# Questions and answers on a helical minibinder for ribosomal protein S8

The surface in question is a shallow patch on the target where a lysine-containing helix, a proline-bearing loop and the edges of two strands come together. The target is 30S ribosomal protein S8 from Nanoarchaeota, a protein of the small ribosomal subunit. The binder is an 80-residue minibinder that covers this patch mainly with its second and third helices. Every structure and every verdict on binding here is computed by a model; none is measured.

Target sequence: MVDIINDFFSHATNCINVGKREVEFNYYNKLLLNILEKLKEYKFVEEYKTEGKKIIARFSEYFNFGKAIHPRYPVSYKELEKYEKRYLPASGFGILLVSTNKGIKTNEECKREKIGGVLVAVVY

Starting design: SNYTPEEIIKAMAEKGVDYEEYLVGVAGQIYMFKLQGLSDKEAIAEHRIDARIMLKDHGLPDEFLDFLVESFKKQLKANQ

Co-folded model of the target and the binder:
Amino acid sequence: MVDIINDFFSHATNCINVGKREVEFNYYNKLLLNILEKLKEYKFVEEYKTEGKKIIARFSEYFNFGKAIHPRYPVSYKELEKYEKRYLPASGFGILLVSTNKGIKTNEECKREKIGGVLVAVVY
Amino acid sequence: SNYTPEEIIKAMAEKGVDYEEYLVGVAGQIYMFKLQGLSDKEAIAEHRIDARIMLKDHGLPDEFLDFLVESFKKQLKANQ
């Protein structure tokens, strides 16, 4: 299965590393759009738009890295600290994205709402 | 399988996999697969791959796979 989420983040990270903050990607699905909206809410993405089958996203100075997490591990909200320590560079730095039955949520939202799901990605 | 559902759930718990939490994860996975536009058949195939890895990573028998896939199918139908 092609992992559009991981391909997008790899491309975005490569772009940011060479000083490009506007990232163009040739494919998307609703999962990627939901992730980008969450990243906009958390100020990693300034704006994004679709043009046909392409997506164009402008990343803020706060975005340094993104990666999909595989396999899709089930995660209880009680065990999120373990994954925060594993994937995030420092306490309180960056976010984990979790797919729940109520939508794509961050690790902090999951802890506050006491809801679990599956780990999707890390962004910082 | 030579195992009852109760025996499988107990064995999973002994290896640190809580079945109720697994089901919560399944619900989140179904949400994600829907956003990806997967058919039910594609979603079941993806779950089988992920479930097999989870069993291996926790030292659980591959024989439990069909039980996990059937659990996923039930949840998938319940979300229709």

In the starting model, the binder's helix 2 runs past target residues K30, L31, S99 and G116, while its helix 3 lies against the target loop around P71 to Y73. Each design below is compared with the best design so far.

## Helix 2 across the strands and the lysine helix

Q: Y31 and M32 sit side by side on the binder's helix 2, Y31 against target G103 and I104, M32 against target L31 and R72. What happens with Y31K and M32S together?

A: The design ranks far worse, a large predicted loss, and the best design so far stays as it is. The model finds no dependable placement for either new side chain, so there are no new contacts to read. A likely reason is that both mutations swap large, mostly nonpolar side chains for polar ones, though the pair cannot be separated.

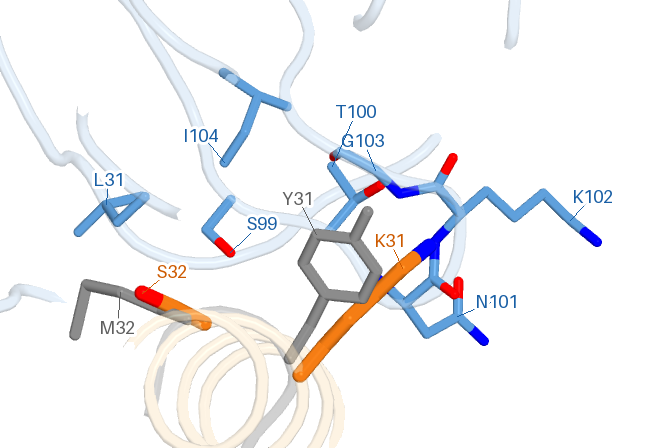
Close-up of Y31K and M32S laid onto the earlier design's pose, with old side chains gray, new ones orange and target residues, including L31, G103 and I104, blue. Dashes in these pictures mark polar contacts in a single prediction; only those that persist from model to model count as bonds in the text.

Q: Further along helix 2, L35 lies on target K30, L31 and N34, and its backbone hydrogen-bonds with the backbone of K30 and L31. What does L35S do?

A: It brings a predicted loss, so L35 is kept. S35 retains the backbone hydrogen bonds and still touches K30 and L31, but it no longer packs against N34. Binder Y31 gains a hydrogen bond to N34, which does not rescue the ranking. Serine is smaller and more polar than leucine, so lost nonpolar contact probably matters here.

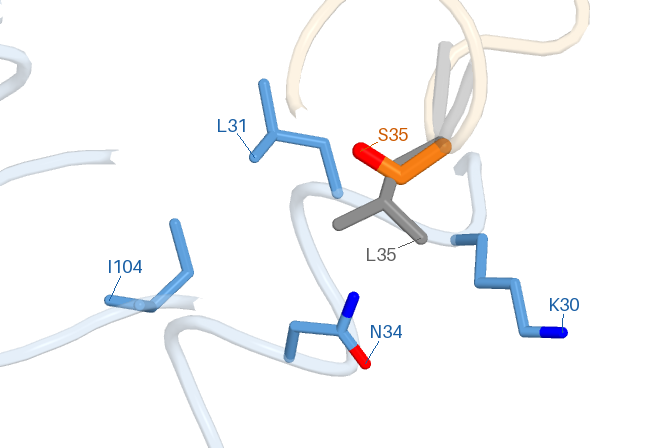
Close-up of L35S with target residues K30, L31, N34 and I104.

Q: G28, in the middle of helix 2, has no side chain, and its backbone hydrogen-bonds to target S99. Can it take G28T?

A: The predictions say no: this design ranks far worse and is dropped. Its modelled placement is too uncertain to show what becomes of the S99 bond. One inference is that a side chain takes up space that glycine leaves free beside the target.

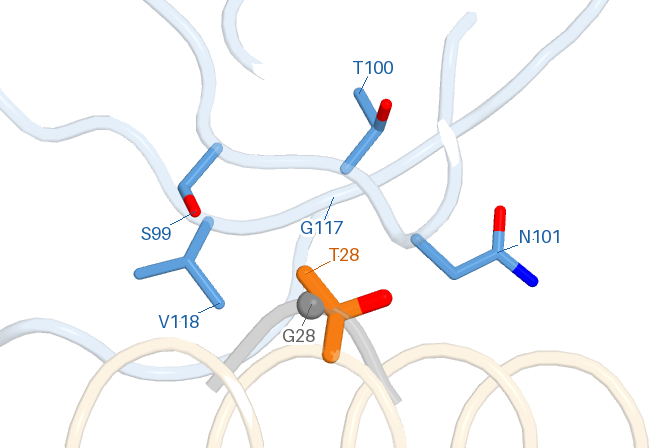
Close-up of G28T with target residues S99, T100, N101, G117 and V118.

## The proline loop and the far end of helix 3

Q: G25 on helix 2 makes only slight contact with target P74, G117 and V118, and H58 on helix 3 has no steady contact. What do G25A and H58K do together?

A: The design ranks better and becomes the best design so far. A25 now packs against P74 and G117, and binder M32 also picks up contact with S99. K58, by contrast, sits near target K82, a like charge that should not help. Alanine's small nonpolar side chain suits the proline and glycine surface, but the gain belongs to the pair, since neither mutation is tested alone.

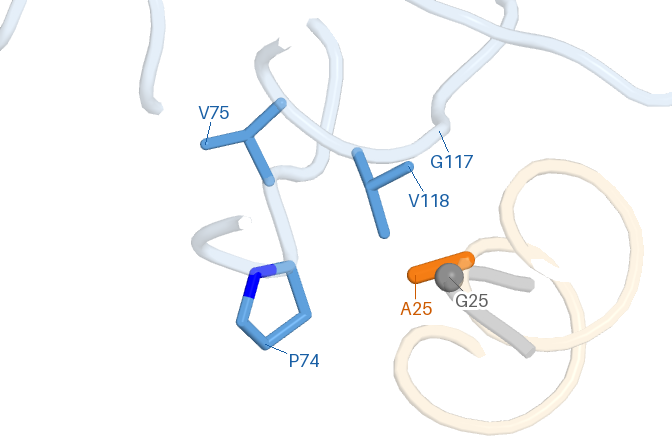
Close-up of G25A with target residues P74, V75, G117 and V118.

Q: E46, on helix 3, touches target M1 and forms a salt bridge with target R72. What follows from E46A?

A: There is a further predicted gain, and E46A is carried forward in the new best design so far. The contacts at this position do not explain it, because A46 has no steady contact and the salt bridge is gone. Elsewhere, E21 gains a hydrogen bond to S76 and contact with K78, and A25 reaches V75, while V24 loses G116 and M32 loses S99. Those gains may outweigh the losses, but that is only an inference.

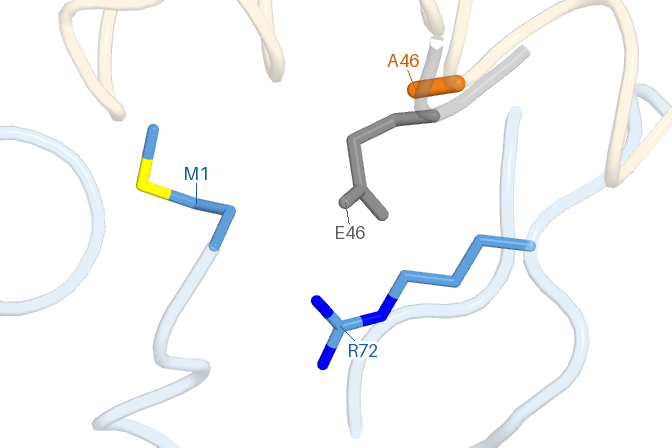
Close-up of E46A with target residues M1 and R72.

## Small residues in the middle of helix 2

Q: G28 still offers its backbone to target S99. What does a long, charged side chain do there, in G28K?

A: It ranks far worse, and glycine stays. Once more the model gives no trustworthy placement, so the fate of the S99 hydrogen bond is unknown. Lysine, like threonine before it, adds bulk where glycine has none, which fits the idea of a tight spot.

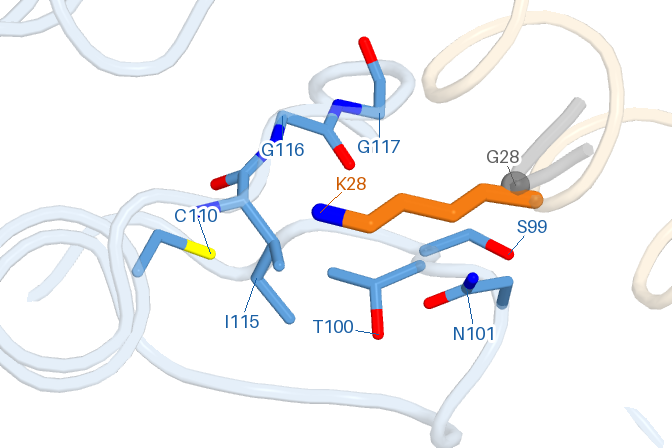
Close-up of G28K laid onto the earlier design's pose, with target residues including S99, G116 and G117.

Q: A25 now packs against target P74, V75, G116 and G117, while D50 on helix 3 lies against R72 and Y73. What if A25M and D50G are made together?

A: A large predicted loss follows, and neither mutation is kept. M25 holds all of alanine's contacts and adds S76, but G50 loses R72 and only grazes Y73. E21 also loses its contact and salt bridge with K78, and V26 loses P74, though M32 touches S99. More contact at position 25 is therefore not enough, and the pair leaves open which mutation does the harm.

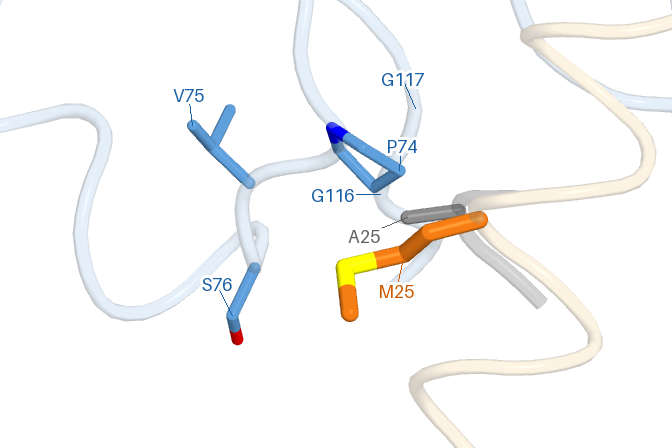
Close-up of A25M with target residues P74, V75, S76, G116 and G117.

Q: What does A25R do on its own at that position?

A: The design falls far behind the best design so far, which is unchanged. The arginine has no reliable modelled placement, so its contacts cannot be described. A plausible reason is that a large, charged side chain is a poor match for a patch formed mostly by proline, valine and glycines.

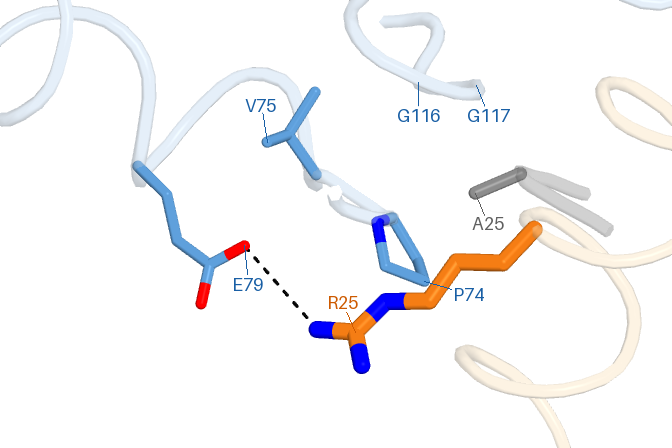
Close-up of A25R with target residues P74, V75, E79, G116 and G117.

## Helix 3 and its charged neighbors

Q: On helix 3, D57 hydrogen-bonds to target Y73, and K58 forms a salt bridge with E79 while lying near K82. What do D57N and K58F do?

A: Together they rank worse, so both original residues remain. N57 makes only faint contact with P71 and Y73, and F58 has no steady contact. E21 loses K78 and A25 loses V75 and G116, against new contacts from V24 to G116 and L35 to I104. Removing two charged side chains costs the hydrogen bond and the salt bridge, a likely part of the loss, though the shares are unknown.

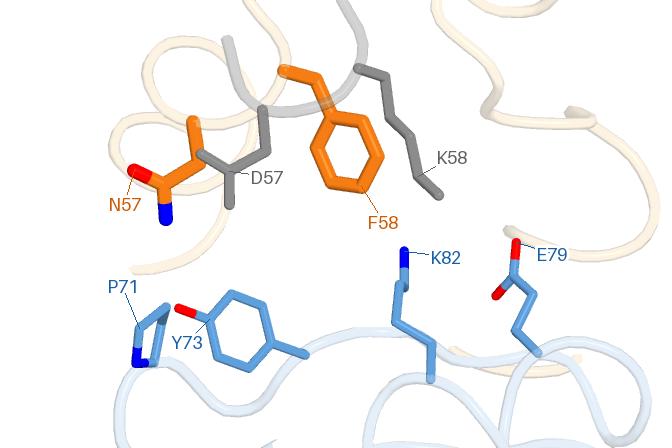
Close-up of D57N and K58F with target residues P71, Y73, E79 and K82.

Q: L35 on helix 2 meets K30, L31 and N34, and M54 on helix 3 meets Y73. How does the design with L35K and M54I fare?

A: It ranks far worse and is set aside. K35 keeps the backbone hydrogen bonds and its contact with K30 and L31 but loses N34, whereas I54 keeps Y73 and adds P74. V24 gains G116 and D50 gains P71, yet E21 loses its links to S76 and K78. Lysine puts a positive charge where leucine was nonpolar, a probable handicap, though the mutations are not separated.

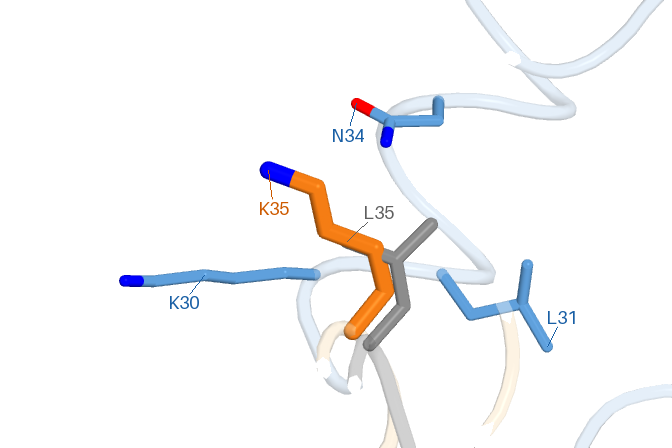
Close-up of L35K with target residues K30, L31 and N34.

Q: E21, near the start of helix 2, hydrogen-bonds to target S76 and forms a salt bridge with K78; I53 on helix 3 packs against P71 and Y73. What do E21M and I53M do?

A: The predicted loss is large, and the best design so far stands. M21 still touches S76 but loses the hydrogen bond and everything with K78, and M53 keeps P71 but not Y73. Y22 also loses P74, and A25 loses V75 and G116, despite new contacts from V24, D50 and M54. Methionine has no charge to pair with K78, which may account for part of the result.

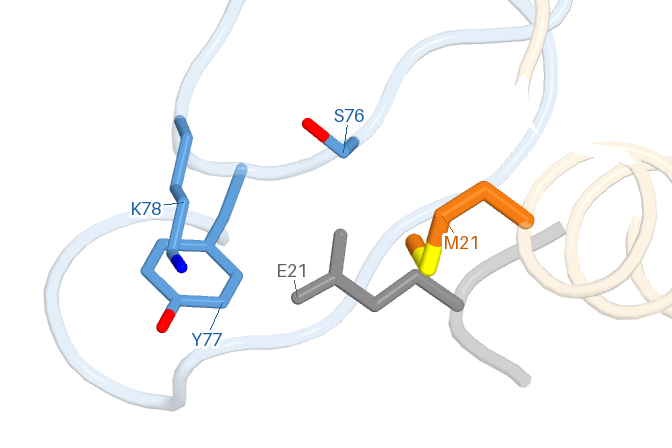
Close-up of E21M with target residues S76, Y77 and K78.

## Helix 2 and helix 3 together

Q: Y31 packs against target G103, and D50 against R72 and Y73. What do Y31T and D50W do as a pair?

A: This design ranks worse and is not adopted. T31 keeps G103 and its side chain hydrogen-bonds to the backbone of T100, while W50 hydrogen-bonds to the backbone of R72 and packs against P74. The whole pose shifts, however: E21 loses S76 and K78 and ends up near E79, a like charge. That loss may outweigh the new bonds, including V24 on G116 and L35 on I104.

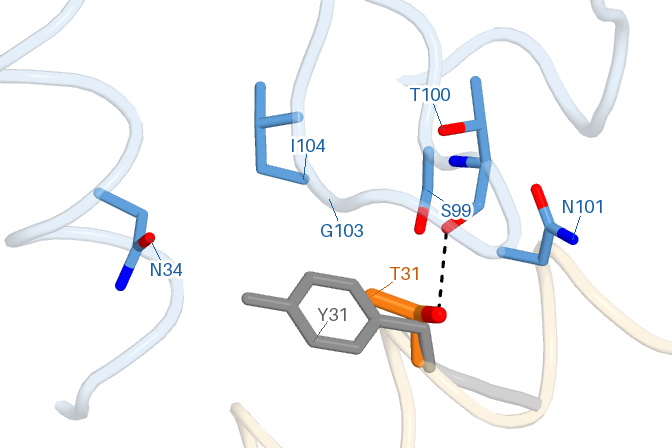
Close-up of Y31T with target residues N34, S99, T100, N101, G103 and I104.

Q: G28 gives its backbone to S99, and the neighboring Q29 hydrogen-bonds through its side chain to the backbone of R72 while touching P74 and V118. What happens with G28N and Q29A?

A: The pair ranks far worse, and both residues stay as they were. No firm placement emerges for either replacement. Alanine cannot make glutamine's side-chain hydrogen bond, and asparagine adds a side chain at the glycine position; either could contribute.

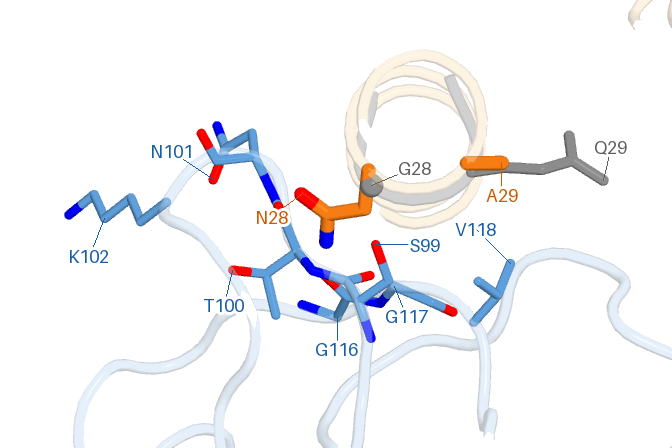
Close-up of G28N and Q29A laid onto the earlier design's pose, with target residues including S99, G116, G117 and V118.

Q: M32 touches target L31, R72 and V118 and hydrogen-bonds through its backbone to S99, while D57 on helix 3 holds Y73. What do M32D and D57V do?

A: They give a large predicted loss, so M32 and D57 are retained. The modelled placement is again unreliable. The pair puts a charge where methionine was nonpolar and removes the polar group that bonded to Y73, both reasonable suspects.

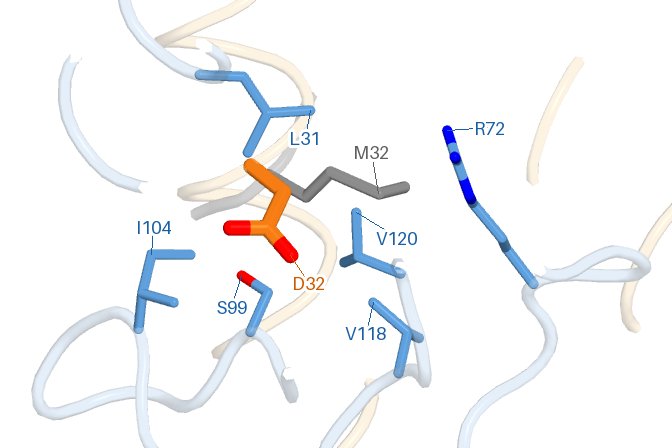
Close-up of M32D laid onto the earlier design's pose, with target residues including L31, R72, S99 and V118.

Q: L35 lies on the target's lysine helix, and L38, in the loop after helix 2, packs against M1. What do L35Q and L38M do?

A: The design ranks far worse, leaving the best design so far in place. Q35 keeps the backbone hydrogen bonds and its contact with K30 and L31, and it swaps packing on N34 for a hydrogen bond. M38 still meets M1. E21 loses its hydrogen bond to S76 and its contact with K78, and Y22 loses P74. Glutamine's polarity may suit this spot less than leucine's nonpolar side chain, though L38M is not tested alone.

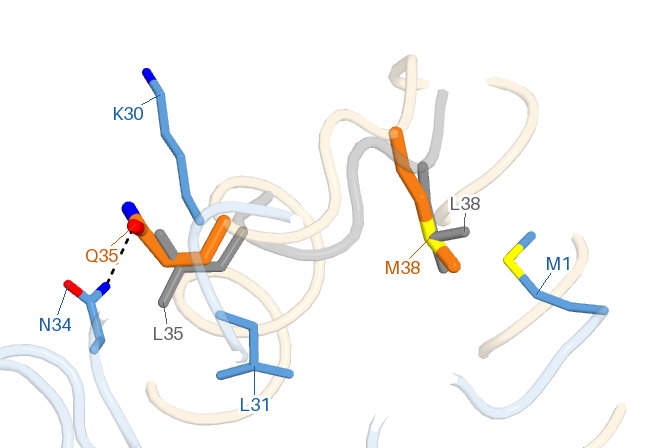
Close-up of L35Q and L38M with target residues M1, K30, L31 and N34.

Q: What does D50W do without a partner?

A: Alone it ranks far worse, and D50 stays. W50 makes the same hydrogen bond to the backbone of R72 and the same contact with P74 as in the pair with Y31T. E21 again loses S76 and K78 and sits near E79. The large tryptophan may gain its own contacts at the expense of E21's, so the harm in the earlier pair need not come from Y31T.

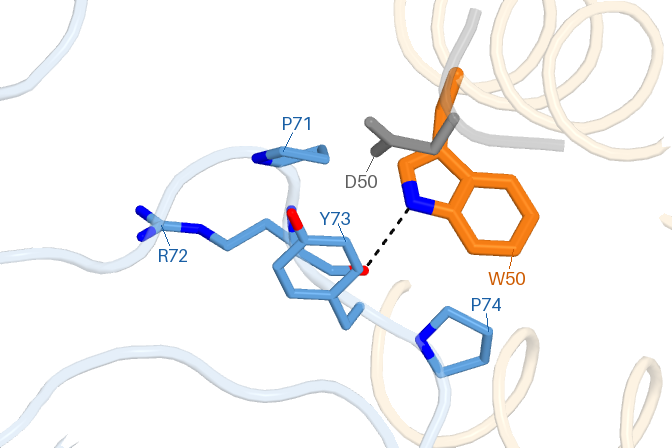
Close-up of D50W with target residues P71, R72, Y73 and P74.

## The whole interface

The overall best design carries G25A, H58K and E46A, and it ranks far better than the starting design in the predictions.

Final design: SNYTPEEIIKAMAEKGVDYEEYLVAVAGQIYMFKLQGLSDKEAIAAHRIDARIMLKDKGLPDEFLDFLVESFKKQLKANQ

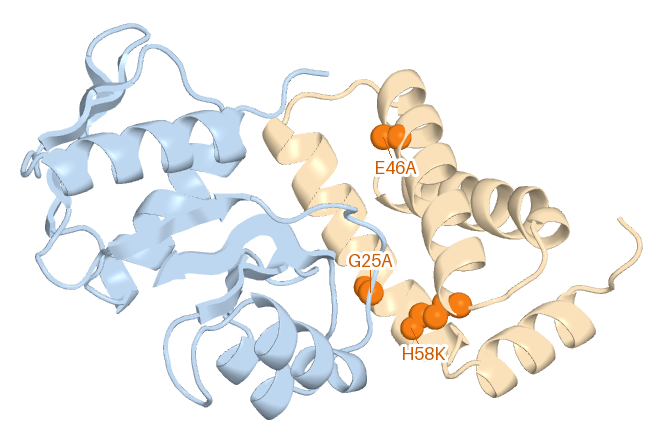
The whole final complex, with the target pale blue, the binder pale orange and the side chains that differ from the start as orange spheres.

Q: What does this target want from a binder?

A: The predictions favor a helix 2 with a small residue facing the strands and nonpolar or well-paired side chains around it. Position 28 should stay glycine: threonine and lysine each rank far worse alone, and asparagine does so in a pair. Position 25 appears to suit alanine, with arginine clearly disfavored and methionine doubtful because it came with D50G. Position 35 wants leucine against K30, L31 and N34; serine alone ranks worse, and lysine and glutamine do so in pairs.

Around these, an acidic residue at 21 can pair with K78, and M32, Q29, D57 and K58 all make contacts worth keeping, although their replacements were tested only in pairs. At position 50, aspartate is favored over tryptophan, even though tryptophan makes new bonds of its own. Position 46 does better with alanine than with glutamate, for reasons the contacts leave unclear. What to avoid, then, is bulk at 28, a large charged side chain at 25, polar substitutes at 35, and any local gain that costs E21 its hold on S76 and K78.